# Shaping a minibinder for UPF0310 protein B30_07481

How do you cover exposed hydrophobic side chains when charged and polar groups lie right beside them? Burying carbon is favorable, but a polar group stripped of water needs a new partner. This is the problem at a loop-rich site on the bacterial UPF0310 protein B30_07481.

Target sequence: MRKYWIGVAAGTHVAKGVAEGFAQLGHGKQAPVQRLSIGDWIAYYAPREGLGEGAPVQAFVAIGEVTSLVYQAQQAPGFCPYRRDVAYVATARPAPIRPLLPRLKFIPDQTHWGMPFRRGVFAVSRDDFAVIAGAMGVSVPAEVGLL

Starting minibinder, 86 residues: QLTPEQQKKFAETFKNLVENIEQNLTPEQRKEFRKWMKKNGKKFERLFQRKLFAMKTKLAKYKLLRRITDKAQEPNGIEKLLDVVA

The two are predicted to dock like this:
Amino acid sequence: MRKYWIGVAAGTHVAKGVAEGFAQLGHGKQAPVQRLSIGDWIAYYAPREGLGEGAPVQAFVAIGEVTSLVYQAQQAPGFCPYRRDVAYVATARPAPIRPLLPRLKFIPDQTHWGMPFRRGVFAVSRDDFAVIAGAMGVSVPAEVGLL
Amino acid sequence: QLTPEQQKKFAETFKNLVENIEQNLTPEQRKEFRKWMKKNGKKFERLFQRKLFAMKTKLAKYKLLRRITDKAQEPNGIEKLLDVVA
Repeated sequence: MRKYWIGVAAGTHVAKGVAEGFAQLGHGKQAPVQRLSIGDWIAYYAPREGLGEGAPVQAFVAIGEVTSLVYQAQQAPGFCPYRRDVAYVATARPAPIRPLLPRLKFIPDQTHWGMPFRRGVFAVSRDDFAVIAGAMGVSVPAEVGLL
Repeated sequence: QLTPEQQKKFAETFKNLVENIEQNLTPEQRKEFRKWMKKNGKKFERLFQRKLFAMKTKLAKYKLLRRITDKAQEPNGIEKLLDVVA
């Protein structure tokens, strides 16, 4: 069964992954990206542009389908993060979180709506993912029963 | 004719494929798949290796991996996995 994921990263880190066609989670650790599967979808939420500071973003900024098995890349000397390739939707538009808050079941407390995003990656229902995707101008594929 | 490094990389790829298949299965399907793998796993691995290495593009590899993943989830689809990699 296809799963739907929210990844959380600084806007500049998401932008690098989009430009190069990959997802990297949990500071490049294996376990977070291992949880994904080929055919799963991921949407990235960016709280701000930079780590620990920078302008607020508070929006979903990228969305796409996982298209590879886990692999390890060379990013810098001594830093070999684990990744999945992602076919990001090029026509996707950023979607601010605030208008979506009343529609997202994974955010039950609109006063403390940031709490779920303290996780680096987490699964959501297809219905919640479709709300996000729709706000980004993206249609999520129908669930395909391969009978 | 794989080098030791190539063989190690392929072993990791196959391990990752098996894990990717299982993540998409129900608990009952996982039991069926593990039983099937005890009987067919070596043949499945060999055929997958041959088919994967024949593929020249990332797109072709993605399509193969998607077909395997989707087939495994179908009712009675696990029994057909050798056909997908044949």

All structures and binding effects here are computed estimates that await experimental testing.

The binder's first and third helices meet target Ile38 and Leu69, with target Arg2, Lys3, Glu65 and Arg84 nearby. Each mutant is compared with the parent, the best design so far, and its substitutions carry forward only if it replaces that parent.

## N20Y+D70M+E74I

Which is predicted to bind more tightly, this mutant or the parent?

Result: The parent, by far.

Binder Asn20 rests against target Ser37 and Leu69 and hydrogen-bonds to target Arg84 and the Ile38 backbone. Binder Asp70 and Glu74 have no lasting contacts. The mutant cannot be placed reliably, perhaps because tyrosine is too bulky.

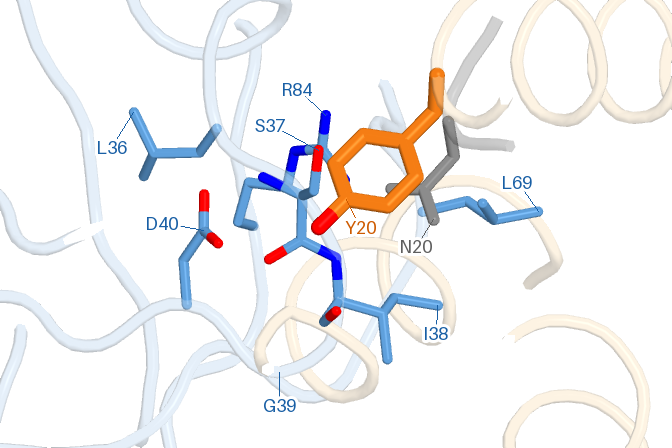
N20Y overlaid on the parent's pose near target Ser37, Ile38 and Arg84, with the old side chain gray, the new orange and target residues blue. Here and below, any dashes link polar atoms that lie close in one sampled model; the text counts only contacts that most of the models share.

## R66W+E74L

Would these substitutions make the modelled complex more or less stable?

Result: Much less stable.

Binder Arg66 lies against target Ile38 and Gly39 and forms a salt bridge with target Glu65, despite the like charge of target Arg2 nearby. Tryptophan cannot supply that bridge, which may be why no convincing binding mode emerges.

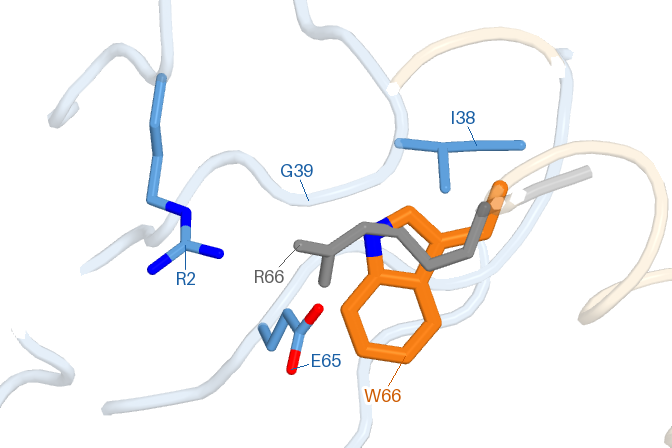
R66W overlaid on the parent's pose near target Arg2 and Glu65.

## N20E+Y62F

Is this pair worth keeping?

Result: Yes, predicted binding improves greatly, making this the new parent.

Binder Glu20 preserves asparagine's packing and backbone hydrogen bond while turning the link to target Arg84 into a salt bridge. Binder Phe62 loses tyrosine's hydrogen bond to target Glu65 but lies against it, still touching target Ile38 and Thr67.

Elsewhere, binder Glu19, Gln23 and Lys58 lose links to target Gln34, Arg35 and Asp85, respectively. The new charge pair plausibly helps outweigh these losses, though neither substitution is tested alone.

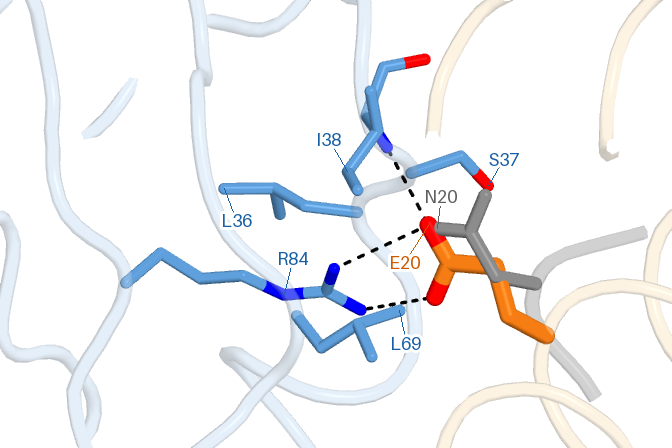
N20E beside target Ser37, Ile38, Leu69 and Arg84.

## L17F+L65T+Q73I

What is the expected impact on binding?

Result: Most likely strongly negative.

Binder Leu65 covers target Ile38 and Leu69, and binder Leu17 grazes the latter. Threonine offers less hydrophobic surface, while isoleucine cannot reproduce binder Gln73's hydrogen bond to the target Met1 backbone. Either loss could contribute, but the mutant's placement is uncertain.

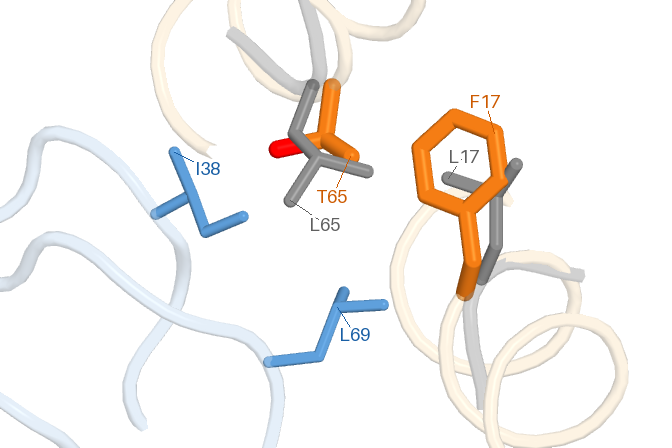
L65T and L17F overlaid on the parent's pose near target Ile38 and Leu69.

## N16T+L59R+T69H

Is this mutant likely to gain or lose affinity?

Result: It is predicted to gain, and becomes the parent.

Binder His69 reaches target Ser37 and Ile38, where threonine made no lasting contact. Binder Thr16 still touches target Leu69 but gives up asparagine's packing and backbone hydrogen bond at target Val70. Binder Arg59 has no regular partner.

Binder Arg66 also shifts from target Ile38 to Gly39, and binder Gln23 releases target Ser37. Histidine's added coverage may compensate, although its effect is not isolated.

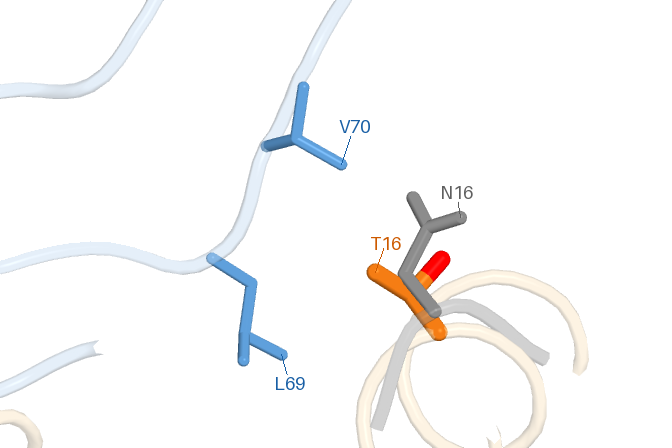
N16T beside target Leu69 and Val70.

## E20L+R66L+D70P

Does the mutant or the parent hold the target more tightly?

Result: The parent, by a wide predicted margin.

In this parent, binder Glu20, Arg66 and Asp70 form salt bridges with target Arg84, Glu65 and Arg2, respectively. The mutant removes those binder charges and finds no dependable fit. Proline may also distort the third helix.

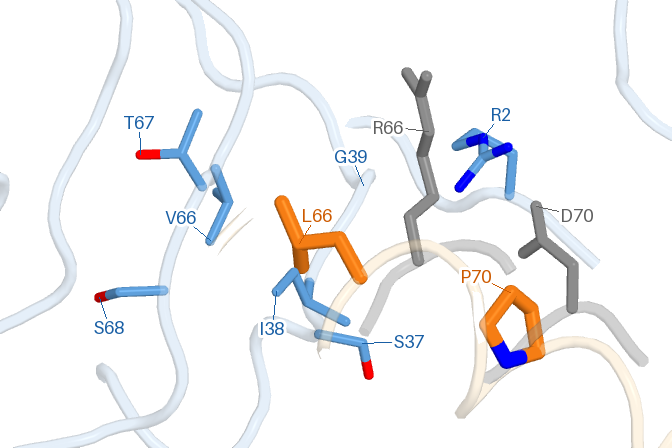
R66L and D70P overlaid on the parent's pose near target Arg2 and Gly39.

## E20T+Q23S+L65S

Would the complex become more or less stable?

Result: Far less stable, according to the prediction.

All three side chains shrink, and the binding geometry becomes unclear. They probably fall short of what the parent reaches: target Arg84 for binder Glu20, the target Gln34 backbone for binder Gln23, and the hydrophobic patch for binder Leu65.

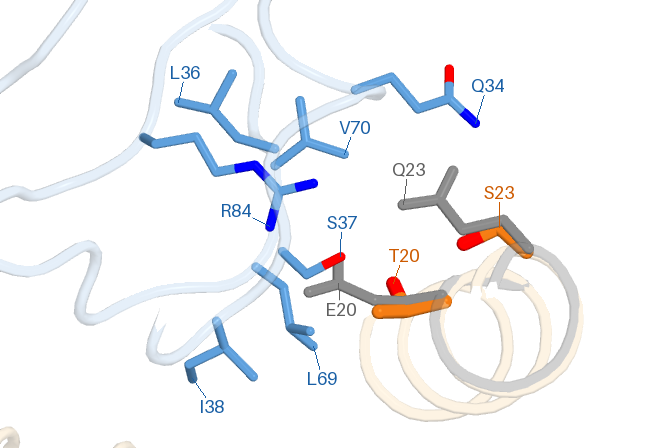
E20T and Q23S overlaid on the parent's pose near target Gln34 and Arg84.

## L17Y+D70Y

Are these tyrosines worth adopting?

Result: No, computed binding declines sharply.

Binder Tyr70 trades the salt bridge with target Arg2 for a hydrogen bond and packing, and also reaches target Leu147 and the Gly39 backbone. Binder Tyr17 keeps contact with target Leu69, but binder Thr16, Glu20 and Leu65 all lose it. The new contacts seem to come at the expense of the central fit.

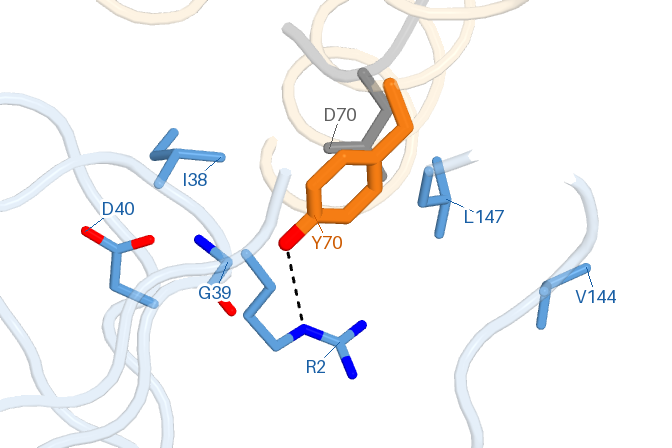
D70Y beside target Arg2, Gly39 and Leu147.

## E20N+R59L+H69T

How should restoring these starting residues affect binding?

Result: Very negatively, the prediction suggests.

Asparagine lacks binder Glu20's charge for target Arg84, and threonine probably lacks binder His69's reach toward target Ser37 and Ile38. No trustworthy arrangement emerges, so the remaining N16T+Y62F pair appears unable to sustain the earlier gains alone.

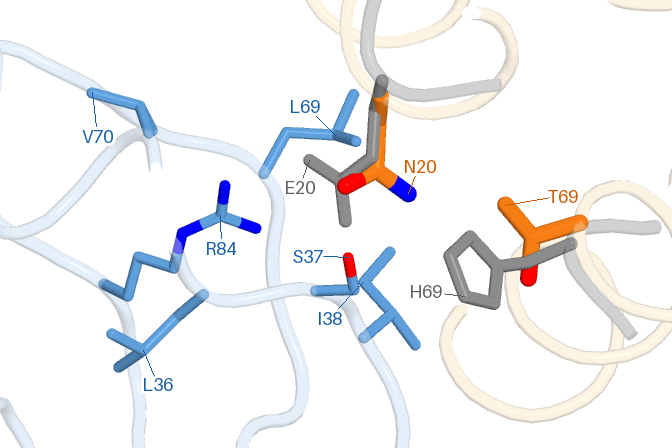
E20N and H69T beside target Ser37, Ile38 and Arg84.

## T16S+E20V+D70E

Should affinity rise or fall?

Result: It is expected to fall steeply.

Binder position 70 stays acidic, but valine cannot replace binder Glu20's salt bridge, and serine trims binder Thr16 where it meets target Leu69. With the mutant's orientation unresolved, these remain possible causes.

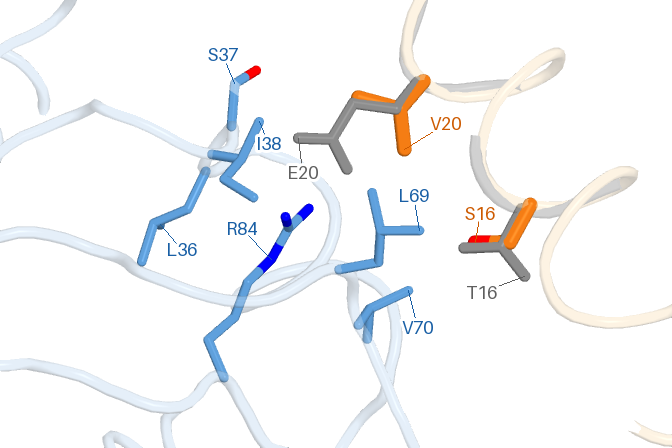
E20V and T16S overlaid on the parent's pose near target Leu69 and Arg84.

## E20G+Q23E+K71R

Which should bind more tightly, mutant or parent?

Result: The prediction heavily favors the parent.

Glycine removes binder Glu20's side chain and tends to loosen helices. Glutamate cannot donate binder Gln23's hydrogen bond to the target Gln34 backbone. Both could explain the lack of a settled fit, whereas binder Lys71 has no persistent contact to lose.

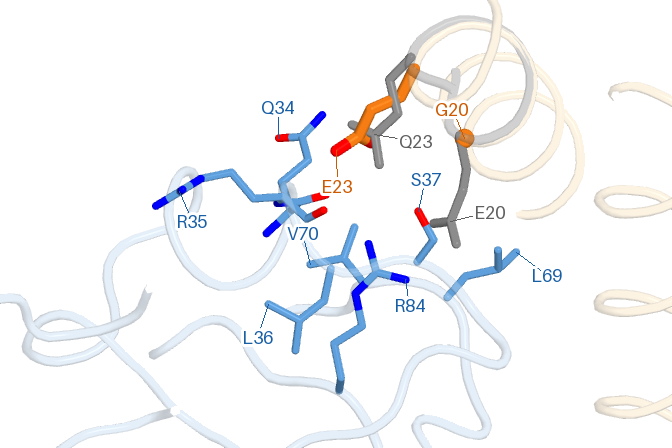
E20G and Q23E overlaid on the parent's pose near target Gln34 and Arg84.

## E20D+F62Y+H69I

What happens to the stability of the complex?

Result: Modelled stability drops substantially.

Binder Asp20 still pairs with target Arg84 and adds a hydrogen bond to target Gln34, but loses target Ser37 and the Ile38 backbone. Binder Ile69 touches only target Ile38, and binder Tyr62 again hydrogen-bonds to target Glu65. Binder Gln23 regains target Ser37, while binder Asp70 loses target Arg2.

Glutamate's length may matter alongside its charge, though the accompanying substitutions cloud the comparison.

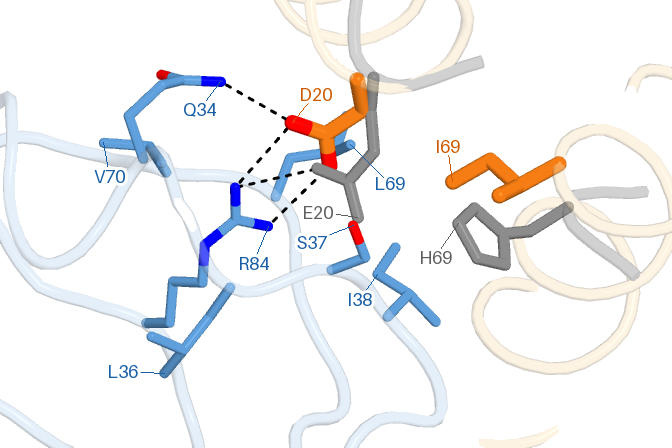
E20D and H69I beside target Gln34, Ser37, Ile38 and Arg84.

## L65H+R66N

Would this pair earn a place in the binder?

Result: No, predicted binding is much weaker.

Histidine brings polar atoms to where binder Leu65 covers target Ile38 and Leu69, and asparagine removes binder Arg66's charge opposite target Glu65. Either could account for the poorly defined complex.

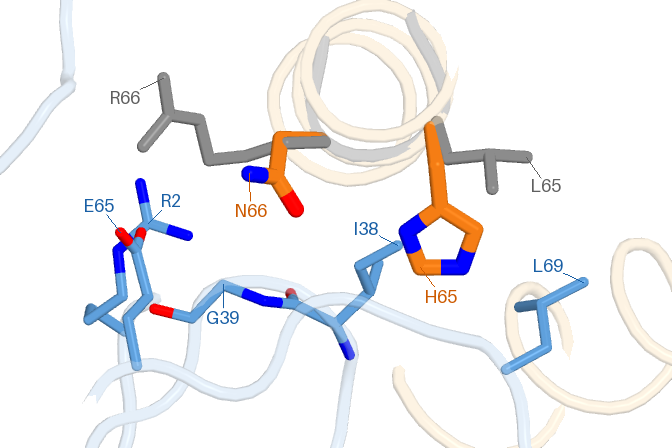
R66N and L65H overlaid on the parent's pose near target Ile38, Glu65 and Leu69.

## E19L+E20A+E74W

What effect on binding is expected here?

Result: Most likely a large negative one.

Of these three binder glutamates, only Glu20 consistently engages the target. Losing its polar links is a natural explanation for the uncertain placement, although removing three negative charges could also matter near the target's basic residues.

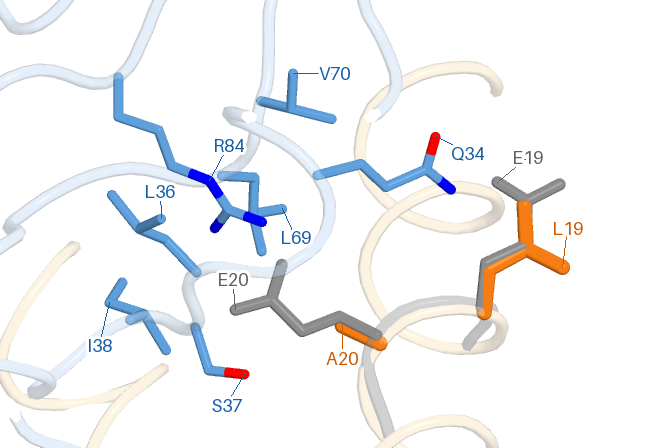
E20A and E19L overlaid on the parent's pose near target Gln34, Ile38 and Arg84.

## N24D+R67A+I68V

Is affinity likely to be gained or lost?

Result: A gain is predicted, and this mutant becomes the parent.

Binder Asn24 hydrogen-bonds to target Lys3 and Ser37. Aspartate, almost identical in shape, keeps the serine bond and forms a salt bridge with the lysine. Binder Gln23 also recovers the target Arg35 backbone.

Binder positions 67 and 68 make no sustained target contact before or after. The charge pair is thus the likeliest contributor, though indirect effects remain possible.

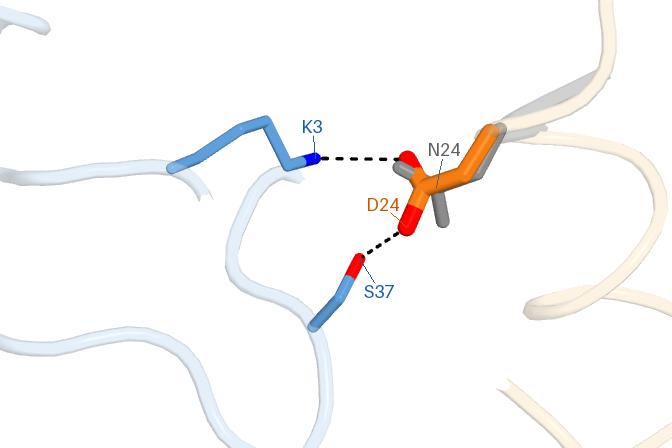
N24D beside target Lys3 and Ser37.

## L17A+D24R+D70A

Between mutant and parent, which binds more tightly?

Result: The parent is predicted to, by a long way.

Binder Arg24 gains a salt bridge with target Asp40 and a hydrogen bond to the target Arg35 backbone, but sets positive charge beside target Lys3. Binder Ala70 abandons target Arg2, binder Ala17 only brushes target Leu69, and binder Glu20 loses its bond to the target Ile38 backbone. Repulsion and lost contacts apparently outweigh the additions.

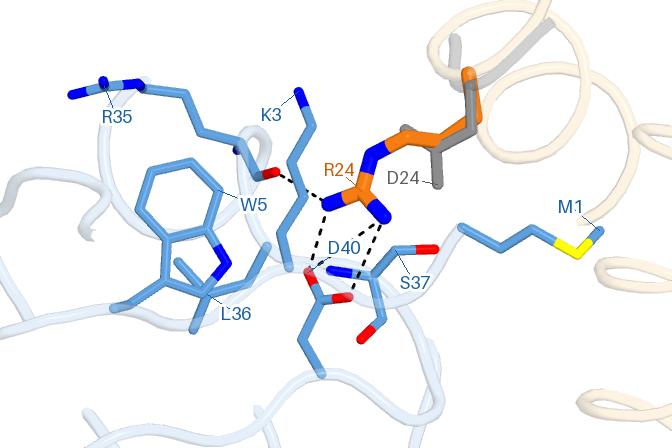
D24R beside target Lys3, Arg35 and Asp40.

## L17W+Q23E

Would this pair stabilize or destabilize the complex?

Result: It is expected to destabilize it severely.

Binder Gln23 now hydrogen-bonds to target Ser37 and the backbone of target Gln34 and Arg35. Backbone carbonyls need a donor, which glutamate lacks, and tryptophan may crowd target Leu69. No reliable structure emerges to separate these explanations.

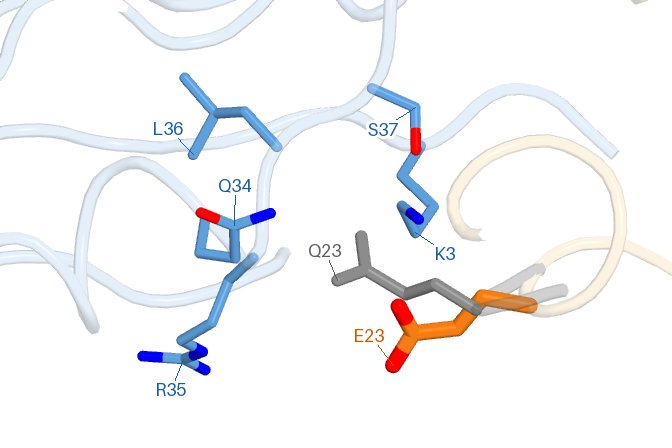
Q23E beside target Gln34, Arg35 and Ser37.

## E20W+F62H+H69A

Are these substitutions worth carrying forward?

Result: No, modelled binding deteriorates greatly.

Tryptophan replaces binder Glu20's charge with bulk, histidine makes binder Phe62's packing surface more polar, and alanine removes the binder His69 ring from target Ile38. Each may contribute to the absence of a clear binding mode.

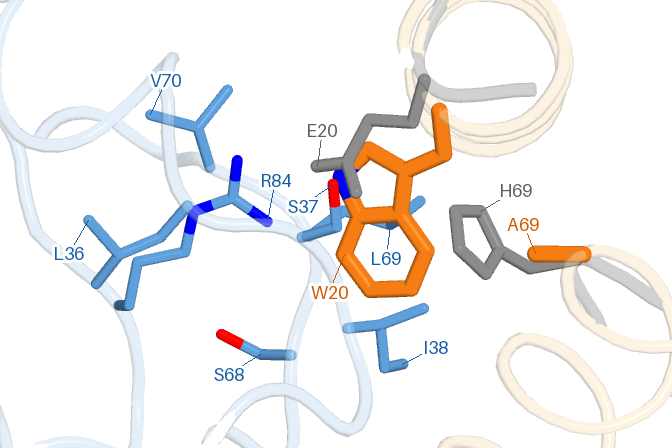
E20W and H69A overlaid on the parent's pose near target Ile38, Leu69 and Arg84.

## The resulting design

The best design overall combines N20E+Y62F, N16T+L59R+T69H and N24D+R67A+I68V. It is predicted to bind far better than the start, through a well-defined interface.

Final sequence: QLTPEQQKKFAETFKTLVEEIEQDLTPEQRKEFRKWMKKNGKKFERLFQRKLFAMKTKRAKFKLLRAVHDKAQEPNGIEKLLDVVA

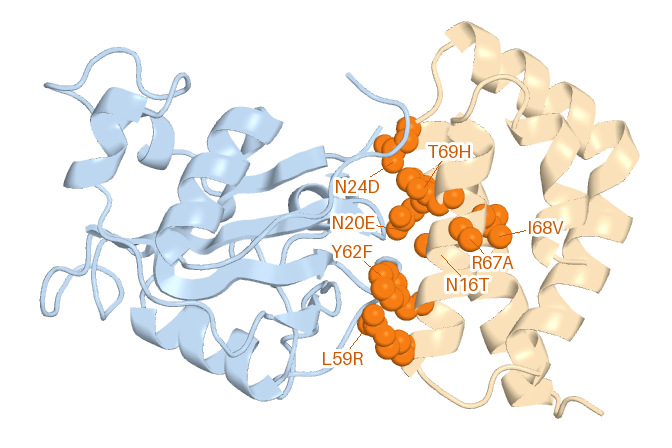
The final complex, with the target pale blue, the binder pale orange and side chains that differ from the start as orange spheres.

## What this target wants

The predictions favor a hydrophobic center bordered by matched charges. Binder Thr16, Leu17 and Leu65 cover target Leu69, while binder Phe62, Leu65 and His69 cover target Ile38. Around them, binder Glu20, Asp24 and Asp70 pair with target Arg84, Lys3 and Arg2, and binder Arg66 pairs with target Glu65.

Glutamate looks especially suited to binder position 20, where it reaches both a charged partner and the target backbone. Every mutant replacing it fares far worse. Neutral amides at binder positions 23 and 73 supply further hydrogen bonds to the target backbone.

The predictions discourage large aromatics at binder position 17, an acid at 23, a positive charge at 24, polar residues at 65, and loss of charge at 66 or 70. Because substitutions always come in groups here, each of these preferences remains an inference.